Recognition of a haloarchaeal HPr protein by a nanobody

The surface covered by the nanobody in this study was largely helical, a patch of nonpolar side chains bordered by charged ones, most of them acidic. It belonged to an HPr family phosphocarrier protein from Haloferacales, of which the sequence shown may be a single domain. All structures and effects on binding described here were predicted by computation, and none was measured in an experiment.

Target sequence: MERVVTVVPEDGLHARPAAKFVETAGEYEARVTVEPVDESRPAVAADSMLAVTGLGIKGGNSVKLVADGDDAEAVLDALEAVLTETVDESQ

Starting nanobody, 117 residues: QVQLVESGGGLVQAGGSLRLSCAASGITEPLFLMAWYRQDPGKQRALVARIFESGLIKYDDSVKGRFTISRDNAKNTVHLQMNSLKPEDTAVYYCNAWSLEREAEYWGQGTQVTVSS

Backbone model:
Amino acid sequence: MERVVTVVPEDGLHARPAAKFVETAGEYEARVTVEPVDESRPAVAADSMLAVTGLGIKGGNSVKLVADGDDAEAVLDALEAVLTETVDESQ
Amino acid sequence: QVQLVESGGGLVQAGGSLRLSCAASGITEPLFLMAWYRQDPGKQRALVARIFESGLIKYDDSVKGRFTISRDNAKNTVHLQMNSLKPEDTAVYYCNAWSLEREAEYWGQGTQVTVSS
Repeated sequence: MERVVTVVPEDGLHARPAAKFVETAGEYEARVTVEPVDESRPAVAADSMLAVTGLGIKGGNSVKLVADGDDAEAVLDALEAVLTETVDESQ
Repeated sequence: QVQLVESGGGLVQAGGSLRLSCAASGITEPLFLMAWYRQDPGKQRALVARIFESGLIKYDDSVKGRFTISRDNAKNTVHLQMNSLKPEDTAVYYCNAWSLEREAEYWGQGTQVTVSS
């Protein structure tokens, strides 16, 4: 099951957005990979902090999420919510 | 100056138990993620178990029900209780941690676990 998401957080997949993404991916049983849509980097495990931050994804970039497992739709929905969240918690 | 130091490895008979420990020094804030990996000769390191600061745990399927990961956030220590050991559990085990505040990953030097039949 695949999903393409445009990343909204200003930091992209770095710092706290990346931590939230990685921990969210780890809450589910499905195996999830993430890759840049432009294929500039190979797909990496979505629950690896080092691999995810190493992709260099910035806000406004698009990524392809691929999930395999019984809860694949649920994890893709949760990860899309994380990637499209525009929350500034210190307003 | 952050260092991870493993202990508890060694030689044990099949069916036996070992407890691996890893302590982080040079860091006082809790580590976001702590984990144990194993490495077989000629292969990449593979996740055995990981635990987030939140307490969320994941195990490799081959060790579920036999291994238990735990951590003490105040001391930045992680443990792996390894029960019902099998010869195929023989590997070098590495402690791994990620600090969110420092945005950095750390590895220990590894500890050998050998399970004899």

Residues are numbered sequentially along each chain, without an antibody numbering scheme. In the starting model, F32 of the binder's CDR1 lay against target A19 and M49. In CDR2, F52 covered target V22 and E23, S54 formed a hydrogen bond with E23, L56 rested on target E27, and K58 made a salt bridge with target D47. In CDR3, W98 met target M49 and L50, L100 met target A15 and A19, and E105 lay against target L50. Each step introduced one or more substitutions into the parent sequence, meaning the best design up to that point, and only an improvement was carried forward.

The first step, S54L in CDR2, was disfavored by the calculation. The serine hydroxyl had formed a hydrogen bond with target E23, which a leucine side chain cannot do. The variant could not be placed reliably on the target, so its contacts were unknown, but trading a carboxylate's polar partner for a larger hydrocarbon was a plausible cost.

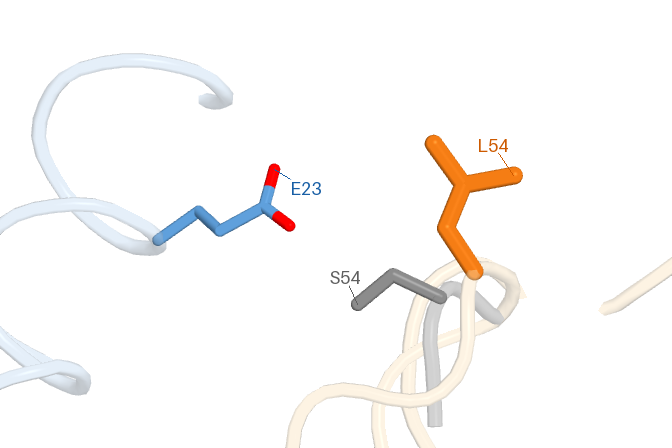
S54L beside target E23, with the old side chain in gray, the new one in orange and the target's residues in blue. The close-ups each come from a single predicted structure, whose polar contacts are dashed; a bond that most other predictions lack is treated as absent in the text.

R50K, also in CDR2, left the prediction essentially unchanged. Arginine had only grazed target G26, and lysine made similarly slight contact with target D47. The substitution preserved the positive charge at a lightly engaged position, and it was not retained.

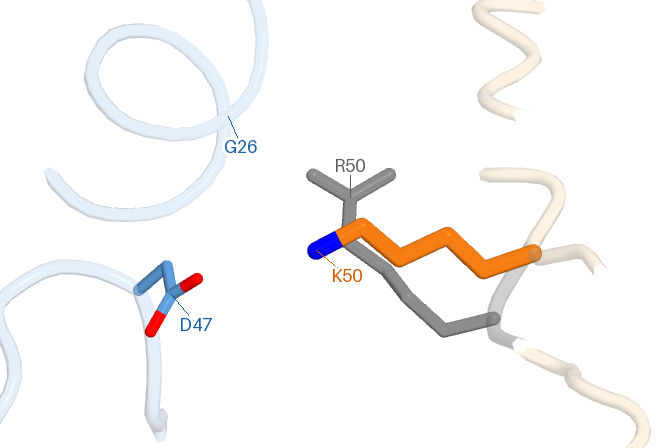
R50K with target G26 and D47.

In CDR3, E103S came out about level with the parent sequence. The glutamate had brushed target A15, whereas serine found no lasting partner. Little seemed to depend on that contact, and E103 stayed.

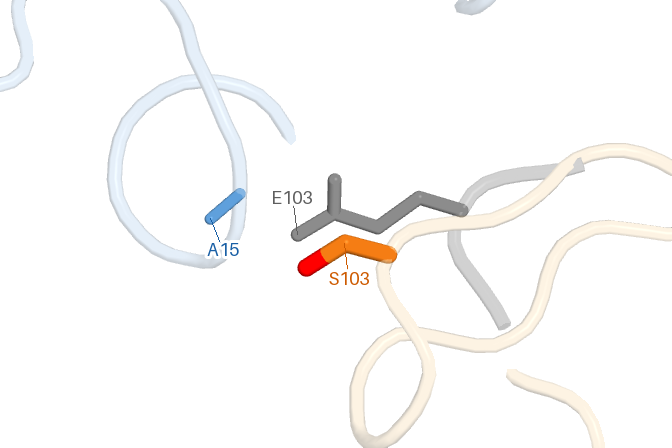
E103S with target A15.

L100S, in the same loop, was computed to be unfavorable. Leucine had lain across target A15 and A19, and with serine the model settled on no dependable arrangement. A small polar side chain probably could not replace the nonpolar cover that leucine gave the two alanines.

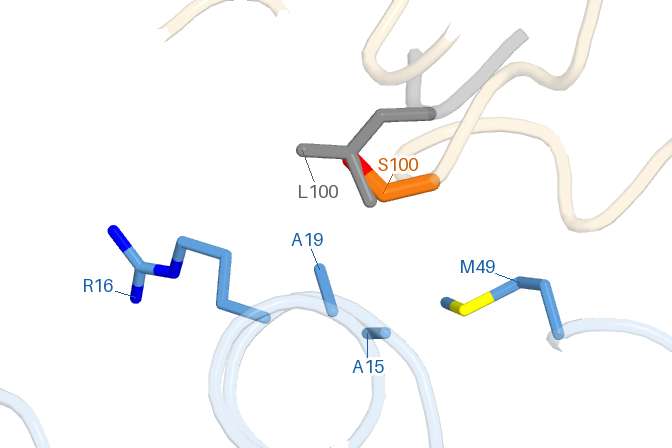
L100S with target A15, R16, A19 and M49.

Further along CDR3, E105P came out ahead in the prediction and entered the parent sequence. Glutamate had pressed against target L50, which proline touched only lightly. Elsewhere, binder L33 gained contact with target M49, while binder L100 lost target A19. The benefit may have come from removing a negative charge beside a hydrophobic residue on an acidic protein, although proline's restriction of the backbone could also have contributed.

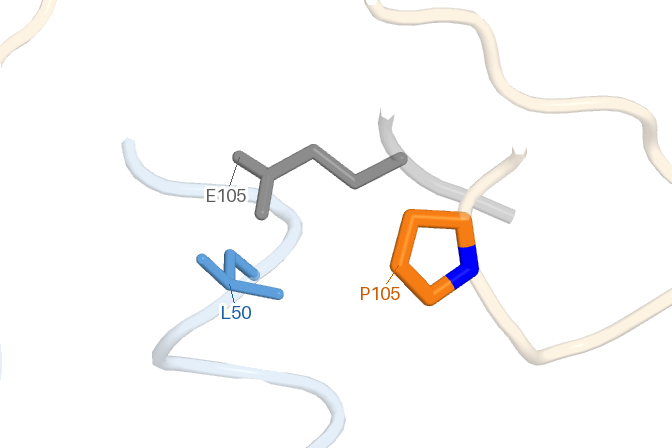
E105P with target L50.

The calculation strongly disfavored F52L in CDR2. The phenyl ring had spanned target V22 and E23, and the leucine variant had no well-defined position on the target. Since both side chains are nonpolar, the result suggested that this site needed the breadth or flat face of the ring.

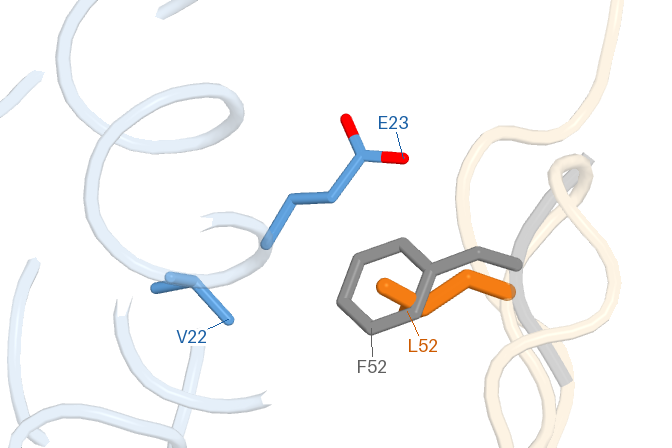
F52L with target V22 and E23.

The next step combined F32L and L33I in CDR1 with L100F in CDR3, and it came out far behind. In the parent sequence, F32 contacted target A19 and M49, L33 also met M49, and L100 now leaned on target R16. No trustworthy complex emerged for the variant. All three substitutions conserved hydrophobic character, which pointed to a problem of shape, but none could be blamed individually.

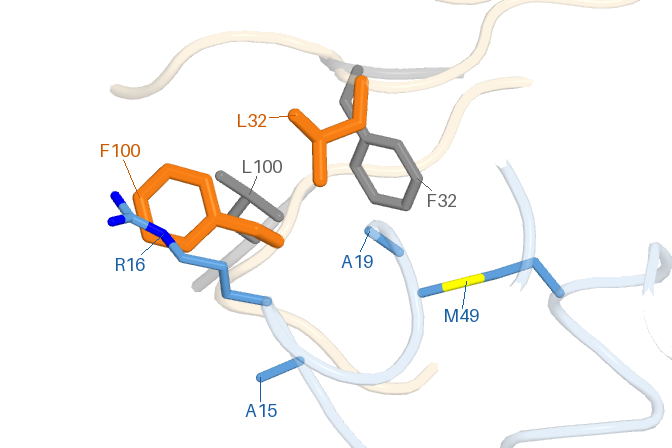
L100F and F32L with target A15, R16, A19 and M49.

W98Q in CDR3 was computed to be highly unfavorable. Tryptophan had covered target M49, L50 and T53, whereas the glutamine variant could not be positioned with any certainty. A flexible polar amide was presumably a poor substitute for an aromatic ring on this mostly nonpolar stretch of helix.

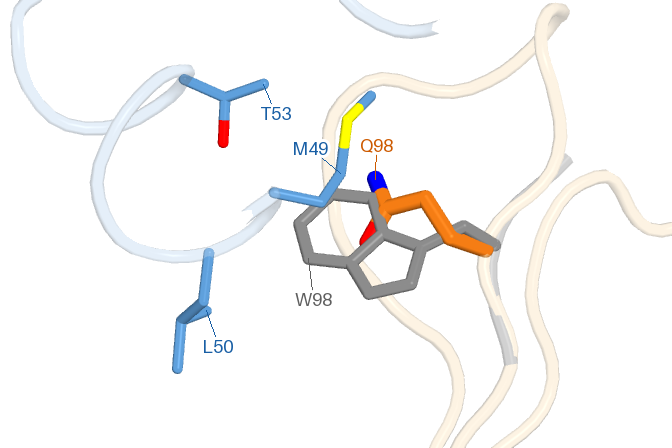
W98Q, superimposed on the earlier design's pose, with target M49, L50 and T53.

L56K in CDR2 came out behind in the prediction. Leucine had sat against target G26 and E27, and lysine instead formed a salt bridge with target E29. Glycine leaves a shallow opening on a helix that a nonpolar side chain can cover, and an exposed ion pair, competing with water, apparently did not repay the loss of that fit.

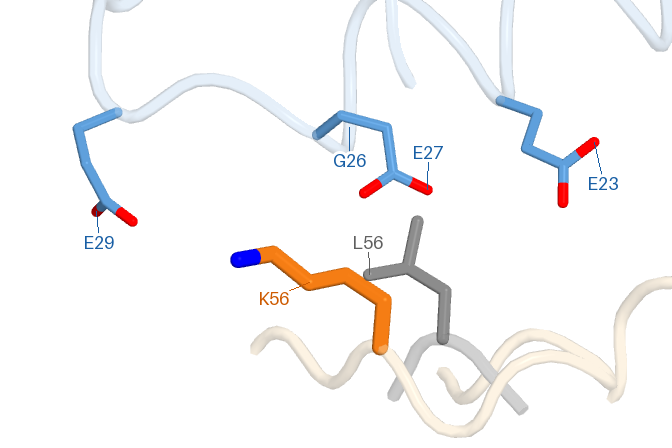
L56K with target E23, G26, E27 and E29.

At the same position, L56Y was disfavored too. Tyrosine kept the contact with target E27 but not with G26, and binder L33 lost its contact with target M49. The rigid ring seemed less able than leucine to settle over the glycine.

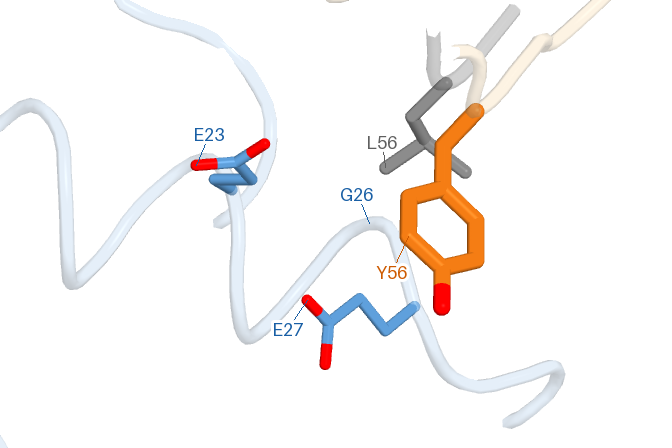
L56Y with target E23, G26 and E27.

W98Y in CDR3 was favored by the calculation and joined E105P in the parent sequence. Of target M49, L50 and T53, which tryptophan had reached, tyrosine retained only M49. New contacts appeared elsewhere, however, between binder F32 and target E23, binder L100 and target A19, and binder E103 and target A15. The smaller ring may have let neighboring residues seat more closely while preserving the aromatic face that glutamine lacked.

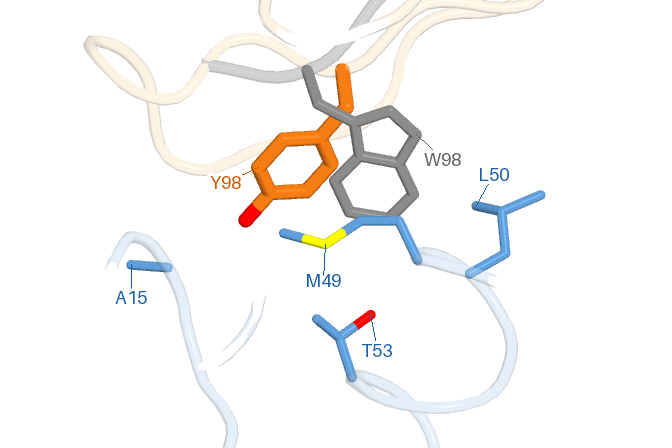
W98Y with target A15, M49, L50 and T53.

Introduced together, F32W in CDR1, E53S in CDR2 and P105F in CDR3 were computed to be favorable, and all three were carried forward. Phenylalanine at position 32 had contacted target A19, E23 and M49. Tryptophan kept A19 and M49, added target V22 and formed a hydrogen bond with E23, as its ring NH allows. F105 extended proline's contact with target L50 to include M49, while binder L100 lost target A19. Neither residue at binder position 53 engaged the target steadily, though removing a carboxylate may have eased repulsion from the acidic surface. The separate contributions remained unresolved, but a favored design evidently did not require proline at position 105.

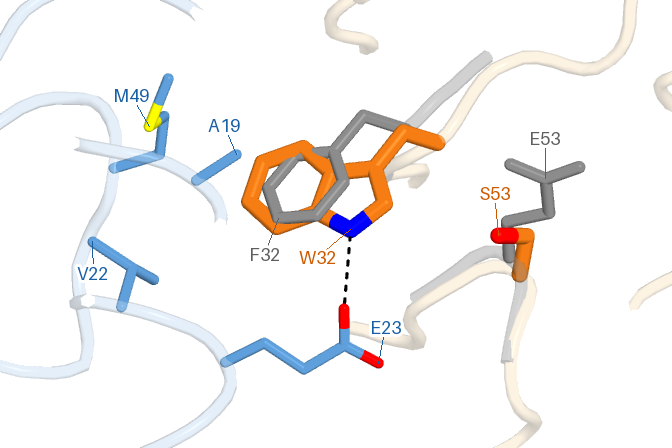
F32W and E53S with target A19, V22, E23 and M49.

With Y98M in CDR3, the design fell far behind its new parent sequence in the prediction. Methionine contacted target M49 just as tyrosine had, and binder L100 exchanged target R16 for A19. These modest changes did not explain so large an effect. Taken with the glutamine result, the outcome suggested that position 98 needed an aromatic ring.

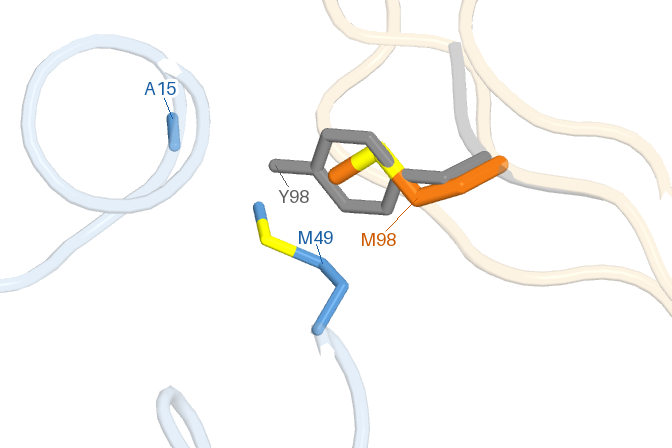
Y98M with target A15 and M49.

R50S in CDR2, combined with E101G and F105M in CDR3, was strongly disfavored by the calculation. By this stage binder R50 formed a salt bridge with target D47, and binder E101 formed one with target R16. Serine and glycine made no persistent contacts in their place, while M105 still met target M49 and L50. Binder K58 gave up its close packing with D47 and gained contact with target G26 and a hydrogen bond to the backbone of target Y28. Framework Y37 gained a hydrogen bond to target S48. The lost salt bridges were a likely cause of the decline, although no substitution was tested alone.

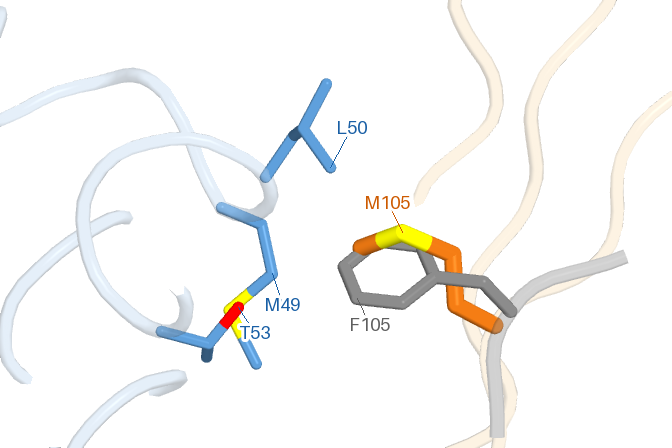
F105M with target M49, L50 and T53.

The combination of L56V and K58Q in CDR2 with Y98R in CDR3 was computed to be very unfavorable. In the parent sequence, L56 covered target G26 and E27, K58 paired with target D47, and Y98 lay on target M49. The variant's placement was too uncertain to assign contacts. A shorter side chain at 56, the loss of charge at 58 and a new charge beside the target's methionine could each have contributed.

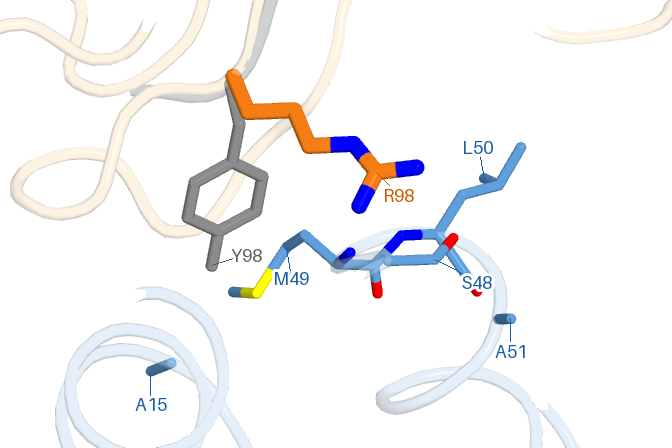
Y98R, superimposed on the earlier design's pose, with target A15, S48, M49, L50 and A51.

L56W in CDR2 came out far behind in the prediction. Like tyrosine before it, tryptophan retained target E27 and lost the contact that leucine made with G26. That loss alone hardly accounted for the size of the penalty, but it again suggested that a bulky ring fitted this shallow site poorly.

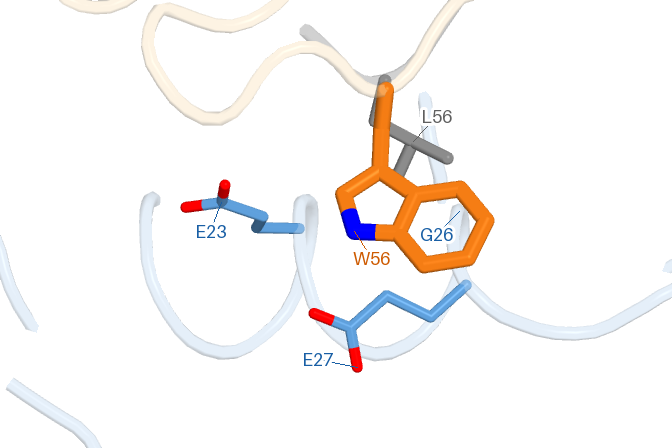
L56W with target E23, G26 and E27.

The best design was therefore the one obtained in the twelfth step. It differed from the starting nanobody by F32W, E53S, W98Y and E105F, the last reached by way of proline. It came out far ahead of the start in the prediction, and its interface was modelled with confidence.

Final nanobody: QVQLVESGGGLVQAGGSLRLSCAASGITEPLWLMAWYRQDPGKQRALVARIFSSGLIKYDDSVKGRFTISRDNAKNTVHLQMNSLKPEDTAVYYCNAYSLEREAFYWGQGTQVTVSS

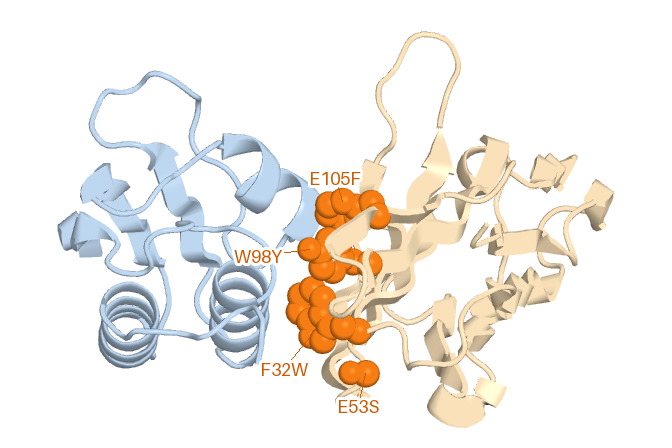
The final complex, with the target in pale blue, the binder in pale orange and the side chains that differ from the start as orange spheres.

Against this target, the predictions favored a group of aromatic side chains over the nonpolar surface formed by A19, V22, M49 and L50. The binder supplied W32, F52, Y98 and F105, with framework Y37 and W107 also lying against target L50. The evidence for a ring was clearest at position 52 and at position 98, where tyrosine was preferred to the larger tryptophan. W32 and F105 were favored only as part of a group, though replacing the glutamate at 105 with proline had helped on its own. Leucine suited both position 56, over target G26 and E27, and position 100, beside target R16.

Around this core, the favored design gave the target's charges complementary partners. Binder S54 and W32 formed hydrogen bonds with target E23, binder R50 and K58 paired with target D47, and binder E101 paired with target R16, although the value of each salt bridge was not isolated. The predictions argued against nonaromatic residues at binder positions 52 and 98, leucine in place of the hydroxyl at 54, serine at 100, and either a ring or a lysine at 56, even when that lysine offered a new salt bridge.